A tryptophan set among acidic residues gives this target site its character. It offers a binder a broad aromatic surface, while the glutamates and aspartates around it invite positive charge and hydrogen bonds. The target is a small CPxCG-related zinc finger protein from Halobacteria, and the binder is a nanobody, which reaches it mainly through three loops, CDR1, CDR2 and CDR3. Everything here is computed, not measured: both the structures and the verdicts on binding come from a model's view of the interface.

Target sequence: MGKDKEPNEGTLPCMVCGTFQSYLNTAHMGTHDPEQPQSVPEYRDWVAEHSKLERTNPAIDSNQLLKPQLWRENEHLFEGWRSWR
Starting nanobody: QVQLQESGGGLVQAGDSLRLSCAASGRTDSISAMGWFRQAPGKEREFVAGIRWRSGSTHYADFVKGRFTISRDNVKNTVYLQMNSLKPEDTAVYYCAAAVRWSRRLGPEYFDYWGQGTQVTVSS

This is the structural model for those sequences.
């Protein structure tokens, strides 16, 4: 198991597994259990379903979900994400 | 708890179309996906089509791709299966199902709630 990054300005959480990453990509998604999201499109679907936001919401359907700075600007939309797992 | 009510089955001729409906009620805010399965006599229940609730992403078994279309009415909490160019091999009981947990795959083991089924019979 690789070492998870610590929370800071340079990371964001993968809301599926709870680990912090420099950015989220398909390579990271491939480390999930088989029934969890395995790609960025599946991750966006997963987040929409759990946040109850429309899949087309810009916070989900753009790089805002995948990069630390943009996620921090929108993290209030995902309040409670730790309980989704 | 989620309740599912199917309608639209019947007896048709090969080449005809049918539209199945499934209305969801109860704790519908918990639904992650809905889908259609079918079971012919002596066969295992098999996936036909599914739709993810928030994303609207659709999924089809290879054998129905191009002939059947799944869709959703967000206001009515209802899913539809439009079945075109029906063949005798499509004869089965069709079940509506709902999942309340997200899963990457949409096999029957991932669905938590089931309708009673509606018979579709396609005569040659």
């Amino acid at each position: 198991m690789g070492k998870d990054k610590e929370p800071n300005e340079g990371t964001l959480p993968c809301m599926v597994c709870g680990t912090f990453q420099s950015y989220l990509n398909t390579a990271h998604m491939g480390t999930h259990d088989p029934e969890q999201p395995q790609s960025v499109p599946e991750y966006r679907d997963w987040v929409a379903e759990h946040s109850k936001l429309e899949r087309t919401n810009p916070a989900i359907d753009s790089n805002q979900l995948l990069k630390p700075q943009l996620w921090r600007e929108n993290e209030h939309l995902f309040e409670g994400w730790r309980s989704w797992r | 708890q989620v309740q599912l009510q199917e309608s639209g089955g019947g007896l048709v001729q090969a080449g005809d179309s049918l539209r199945l409906s499934c209305a969801a009620s109860g704790r519908t805010d918990s639904i992650s996906a809905m889908g259609w399965f079918r079971q012919a006599p002596g066969k295992e229940r098999e996936f036909v089509a599914g739709i993810r609730w928030r994303s609207g992403s659709t999924h089809y078994a290879d054998f129905v791709k191009g002939r059947f279309t799944i869709s959703r009415d967000n206001v009515k909490n209802t899913v539809y299966l439009q079945m075109n160019s029906l063949k005798p091999e499509d004869t089965a009981v069709y079940y509506c199902a709902a999942a309340v947990r997200w899963s990457r795959r949409l096999g029957p083991e991932y669905f938590d709630y089931w309708g009673q089924g509606t018979q579709v019979t396609v005569s040659s």

Numbering runs sequentially along each chain. The tryptophan is the target's Trp46, and the nanobody's Trp102, in CDR3, lies against it and its neighbors Gln36, Pro37, Glu49 and His50. Nearby in CDR3, Arg104 forms a salt bridge with the target's Glu42, while Arg105 forms one with Glu35, which Tyr110 also contacts. CDR2 runs along Glu49. Each mutant below is compared with the incumbent, the best design so far.

The first mutant changes arginine 54 to asparagine, in CDR2. Arg54 lies against the target's Ala48, Glu49 and Lys52, and its backbone hydrogen-bonds to Glu49. The replacement is favored by the calculation and becomes the incumbent. Asn54 keeps the backbone bond, and its side chain adds hydrogen bonds to Glu49. Removing a positive charge from beside Lys52 probably helps too.

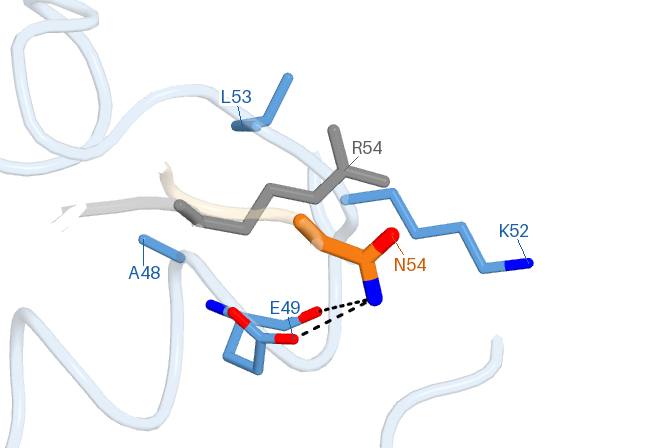
Arginine 54 to asparagine, with the old side chain in gray, the new one in orange and the target's Ala48, Glu49, Lys52 and Leu53 in blue. In every panel, a dashed line is a polar contact in that particular model; the description keeps to bonds found in a majority of the models.

Next door, the replacement is serine 55 to aspartate. Ser55 hydrogen-bonds to Glu49 and Arg55 of the target and also touches Ala48. This mutant ranks worse, so the incumbent stays. Asp55 sits near the target's Asp45, and Asn54 loses its hydrogen bonds to Glu49, although Ser32 gains one. Repulsion between like charges is the likely reason.

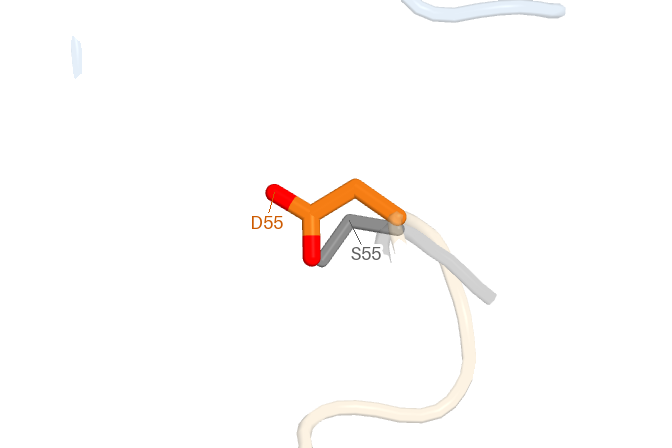
Serine 55 to aspartate, with the old binder laid onto the new pose and no target residue close enough to be drawn.

Two replacements come together here: asparagine 54 to arginine and, in CDR3, alanine 99 to leucine. Asn54 holds Glu49 through several hydrogen bonds and lies against Lys52; Ala99 has no lasting contact with the target. The pair is much less likely to bind, by the model, and is dropped. Neither new side chain is placed reliably, so its contacts can't be read. Returning a positive charge near Lys52 may contribute, but the pair can't be untangled.

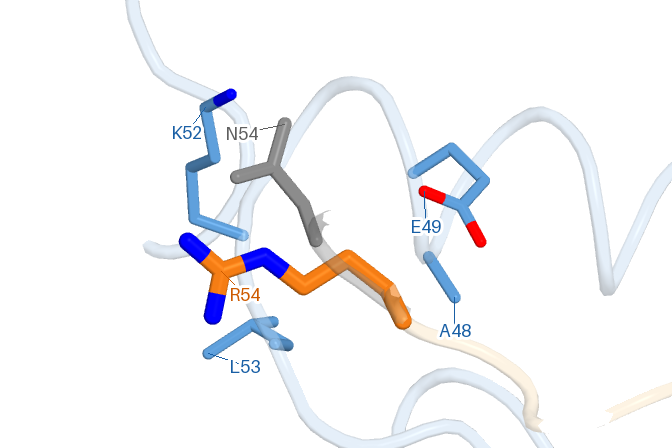
Asparagine 54 to arginine, beside the target's Ala48, Glu49, Lys52 and Leu53.

Arginine 52 to methionine is another CDR2 replacement. Arg52 makes only a glancing contact with Glu49. Computed binding goes down, and the incumbent holds. Met52 grazes the same glutamate, while Arg104 loses a side-chain hydrogen bond to the backbone of the target's Pro34. A plausible reason is the loss of a positive charge in acidic surroundings.

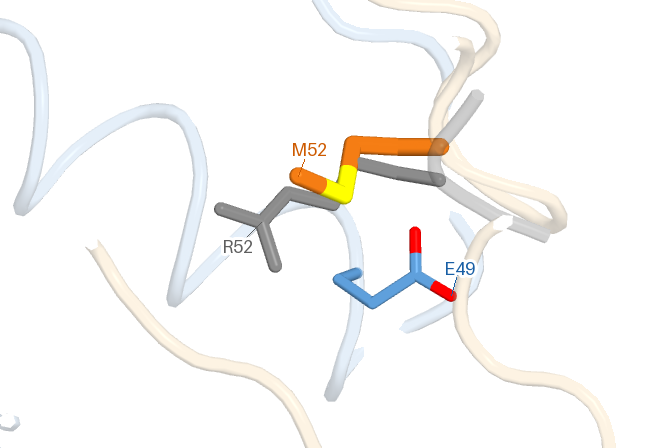
Arginine 52 to methionine, beside the target's Glu49.

The next mutant pairs serine 32 to arginine, in CDR1, with tryptophan 102 to isoleucine, in CDR3. Ser32 only brushes Glu49, whereas Trp102 covers Gln36, Pro37, Trp46, Glu49 and His50. The combination is strongly disfavored by the calculation and goes no further. The model is unsure where either new side chain goes. Isoleucine can't replace tryptophan's broad aromatic surface, which may matter here, but the arginine could share the blame.

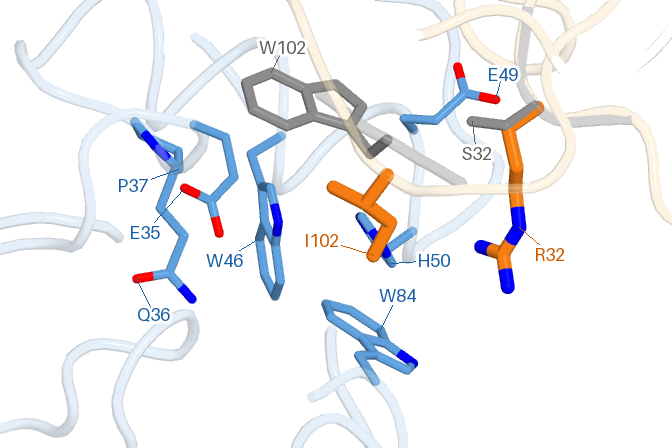
Serine 32 to arginine and tryptophan 102 to isoleucine, laid onto the earlier design's pose, with the target's Glu35, Gln36, Pro37, Trp46, Glu49, His50 and Trp84.

Serine 32 changes again, this time to histidine, along with serine 103 to threonine in CDR3. The two serines make only light contact, with Glu49 and Glu35 respectively. This mutant ranks far better and becomes the incumbent. His32 hydrogen-bonds to Glu49 and lies against it and His50, while Thr103 sits more fully against Glu35. Arg52 also gains a salt bridge with Asp45, and Ser55 now hydrogen-bonds to Asp45. Histidine's larger, polar ring suits its new contacts, but the gain belongs to the pair.

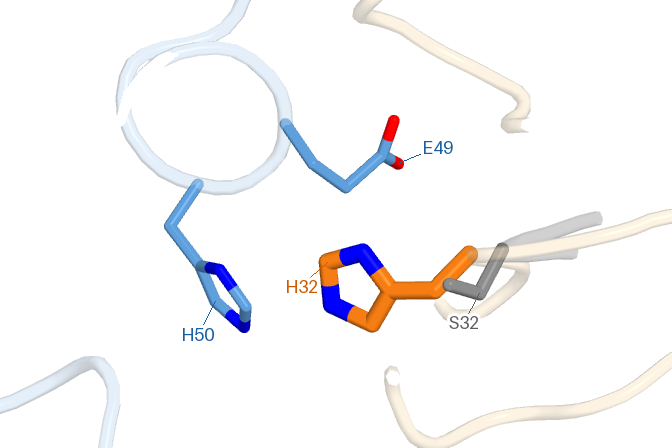
Serine 32 to histidine, beside the target's Glu49 and His50.

Now serine 57 to asparagine, in CDR2, is combined with threonine 103 to methionine. Ser57 hydrogen-bonds to Asp45, and Thr103 rests against Glu35. The mutant is less likely to bind, by the model, and the incumbent remains. Yet Asn57 keeps the hydrogen bond and touches Asp45 more closely, and Met103 still covers Glu35. The contacts don't explain the drop.

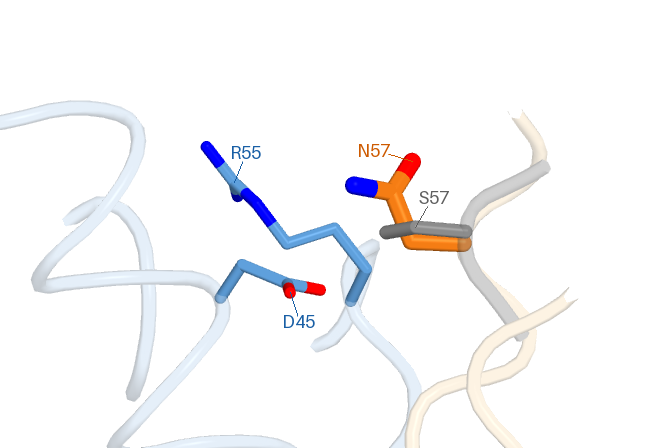
Serine 57 to asparagine, beside the target's Asp45 and Arg55.

Histidine 32 to asparagine tests the CDR1 position alone. His32 hydrogen-bonds to Glu49 and rests on both Glu49 and His50. Computed binding goes down sharply, and the histidine stays. Asn32 only skims those two residues, and a new hydrogen bond from Ser55 to Glu49 doesn't make up for it. Asparagine is polar too, so the smaller size and missing ring are the likely problem.

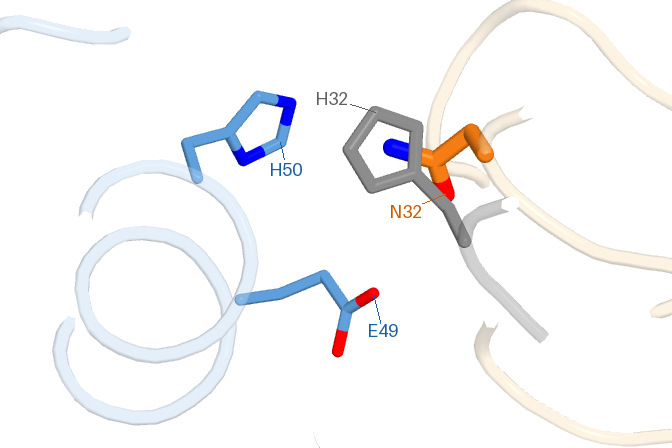
Histidine 32 to asparagine, beside the target's Glu49 and His50.

Two replacements follow in different loops: serine 55 to arginine and arginine 105 to tyrosine. Ser55 fits among Asp45, Ala48, Glu49 and Arg55, with several hydrogen bonds; Arg105 makes a salt bridge and a backbone hydrogen bond with Glu35. The pair ranks far worse and is set aside. Neither new side chain has a trustworthy position. Arginine is much bulkier than serine, and tyrosine lacks arginine's charge, so either change could be costly.

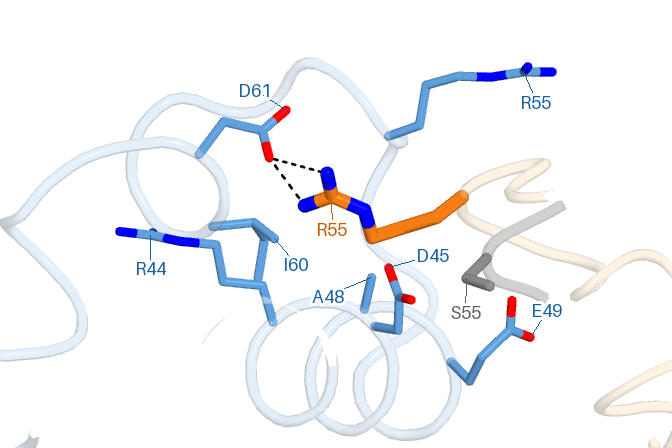
Serine 55 to arginine, beside the target's Arg44, Asp45, Ala48, Glu49, Arg55, Ile60 and Asp61.

In CDR2, arginine 52 to lysine joins serine 57 to glutamine. Both old residues engage Asp45, Arg52 by a salt bridge and Ser57 by a hydrogen bond. The calculation strongly disfavors this mutant, leaving the incumbent in place. Lys52 preserves the salt bridge, but Gln57 touches Asp45 without the hydrogen bond, and contacts at Ser55, Thr103 and Arg104 weaken. Keeping the charge at 52 is evidently not enough to rescue the pair.

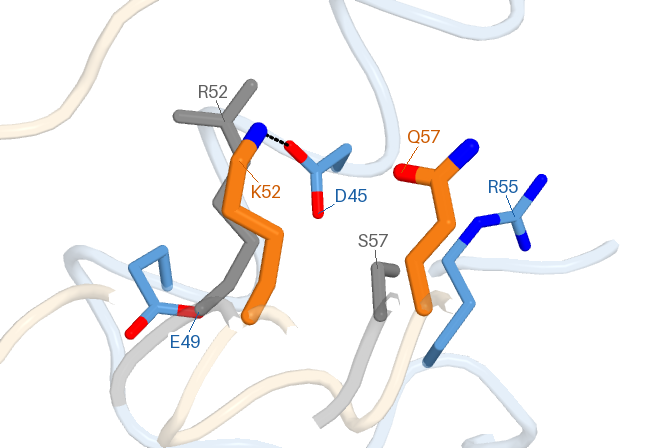
Arginine 52 to lysine and serine 57 to glutamine, beside the target's Asp45, Glu49 and Arg55.

Isoleucine 31 to lysine is a CDR1 replacement at the edge of the interface, where Ile31 just reaches Glu49. The mutant ranks about the same, so the incumbent is kept. Lys31 reaches Glu49 no better, which fits the flat result: an added charge seems to gain little without a firm contact.

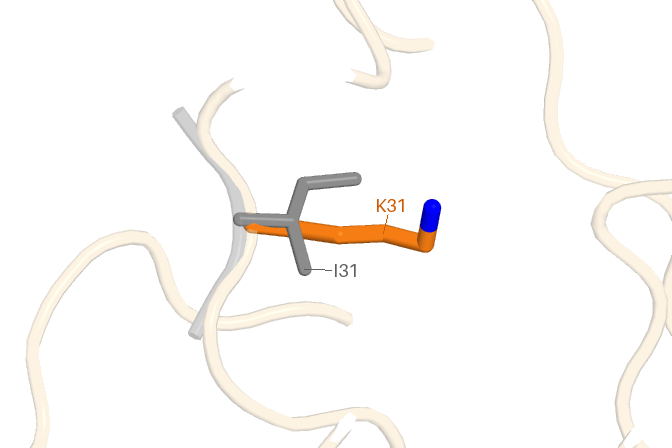
Isoleucine 31 to lysine, with no target residue close enough to be drawn.

Back at position 57, the replacement is serine 57 to tryptophan. The serine's contact is its hydrogen bond to Asp45. By the model, this mutant is far less likely to bind, and it is not carried forward. Trp57 spreads over Pro41, Asp45 and Arg55, but His32 loses its hydrogen bond to Glu49 and Ser55 loses contacts with Ala48 and Glu49. The ring's bulk probably disturbs its neighbors.

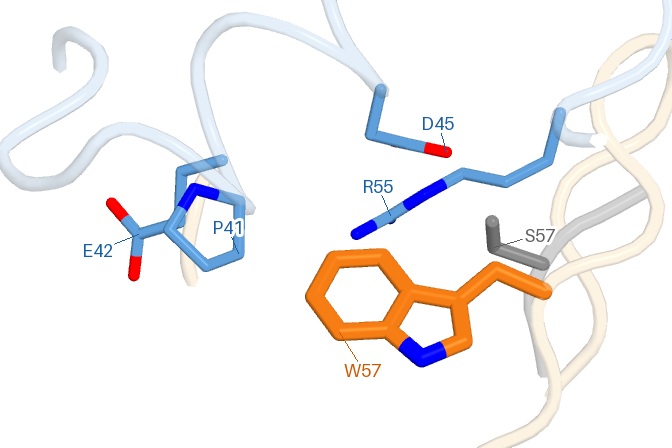
Serine 57 to tryptophan, beside the target's Pro41, Glu42, Asp45 and Arg55.

Tyrosine 110 to glycine strips a side chain from CDR3. Tyr110 lies against Glu35 and hydrogen-bonds to it. Computed binding falls heavily, and the tyrosine is retained. Gly110 has no lasting contact, and His32 loses its hydrogen bond to Glu49. Losing the aromatic ring's contact surface is a likely cause.

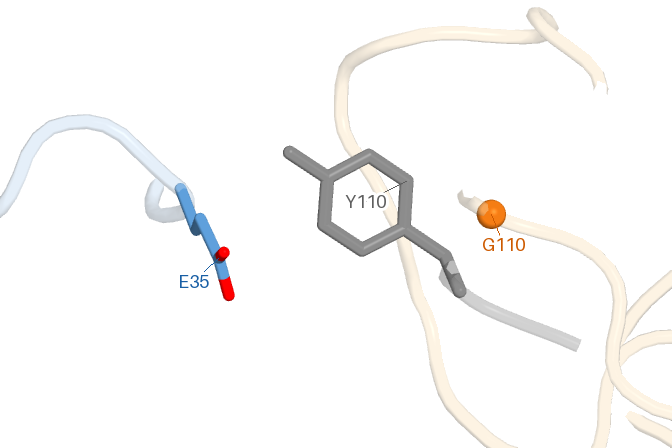
Tyrosine 110 to glycine, beside the target's Glu35.

The next pair is histidine 32 to lysine and tyrosine 110 to aspartate. The histidine bonds to Glu49 and the tyrosine to Glu35. This mutant ranks far worse and is discarded. Lys32 merely grazes Glu49 and His50, Asp110 has no lasting contact, and Arg104 loses its backbone hydrogen bond to Glu35. An acid near Glu35 is a poor match in charge, though the two effects can't be separated.

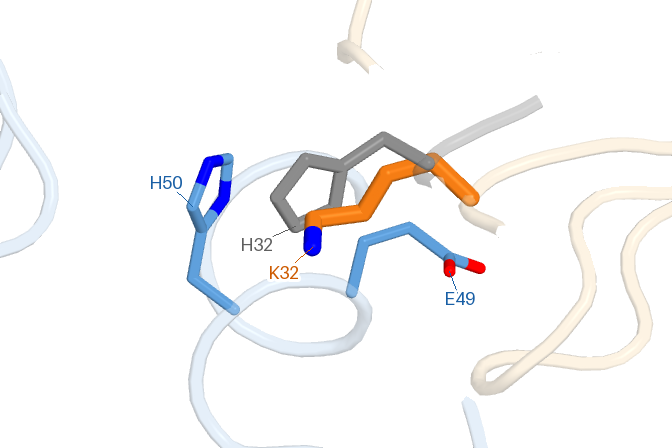
Histidine 32 to lysine, beside the target's Glu49 and His50.

Tyrosine 110 to phenylalanine keeps the ring but removes the hydroxyl, and with it the means of hydrogen-bonding to Glu35. The calculation sees essentially no difference, so the incumbent stands. Phe110 still rests on Glu35, and Arg104 gains a side-chain hydrogen bond to the backbone of Pro34. The ring appears to matter more than the hydroxyl.

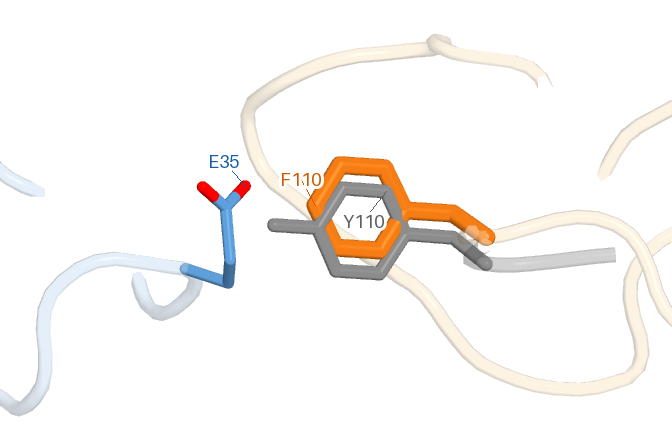
Tyrosine 110 to phenylalanine, beside the target's Glu35.

Arginine 105 to alanine tests the salt bridge to Glu35, which Arg105 supports with a backbone hydrogen bond. The replacement is strongly disfavored by the calculation, and the arginine remains. Ala105 makes no lasting contact, while Thr103 and Arg104 also lose contacts with Glu35. Loss of the positive charge facing that glutamate is the simplest explanation.

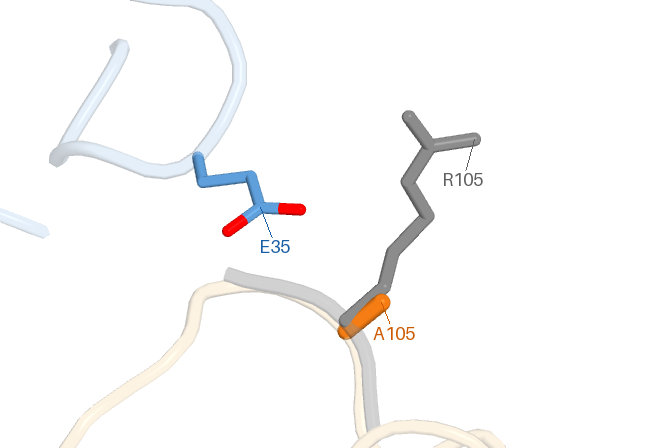
Arginine 105 to alanine, beside the target's Glu35.

Tryptophan 53 to lysine changes a CDR2 residue whose contact is a backbone hydrogen bond to Glu49. The mutant ranks better and takes over as the incumbent. Lys53 only skims Glu49, without that hydrogen bond, so the contacts don't account for the gain. A general attraction between lysine and the acidic surface is possible.

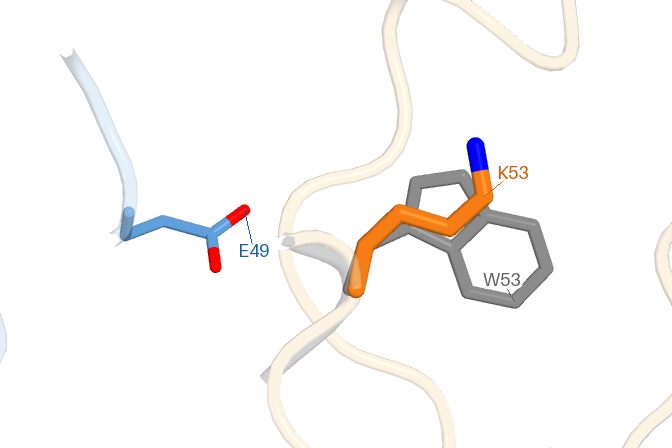
Tryptophan 53 to lysine, beside the target's Glu49.

That mutant is the overall best, with histidine 32, lysine 53, asparagine 54 and threonine 103 replacing the starting residues. It ranks far better than the starting design, by computation alone.

Best design: QVQLQESGGGLVQAGDSLRLSCAASGRTDSIHAMGWFRQAPGKEREFVAGIRKNSGSTHYADFVKGRFTISRDNVKNTVYLQMNSLKPEDTAVYYCAAAVRWTRRLGPEYFDYWGQGTQVTVSS

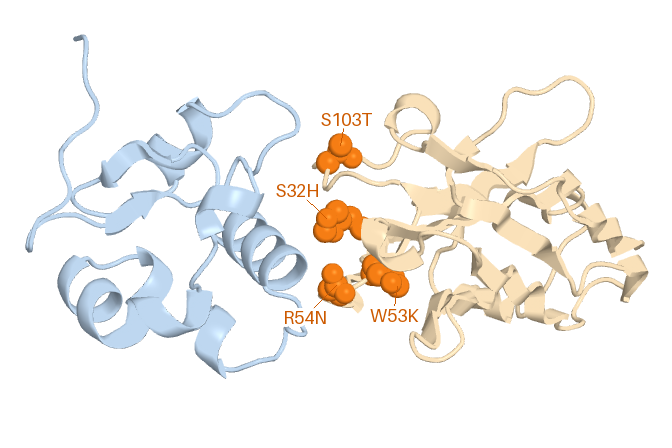
The whole final complex, with the target in pale blue, the binder in pale orange and the side chains that differ from the start as orange spheres.

What does this target want from a binder? The predictions favor positive charge on CDR3 facing the acids: arginine at 105 for Glu35, with Arg104, never varied here, reaching Glu42. They favor an aromatic ring at 110, where tyrosine and phenylalanine do equally well, and probably the broad tryptophan at 102 against Trp46, though its only replacement came with another change.

Around Glu49, they favor histidine at 32 over the smaller asparagine, and asparagine over arginine at 54, close to Lys52. Serine at 55 and 57 outranks everything tried, although some of those replacements were paired. Arginine at 52 outranks methionine, while lysine there remains unresolved. Lysine at 53 is favored for reasons the contacts don't show, and threonine at 103 arrived in a successful pair, so its own share is unknown.

The predictions advise against adding acids near Asp45 or Glu35, placing bulk at 57, or trimming the side chains that hold Glu35. Nor is positive charge a cure-all: it seems to help most where it meets an acid without crowding its neighbors.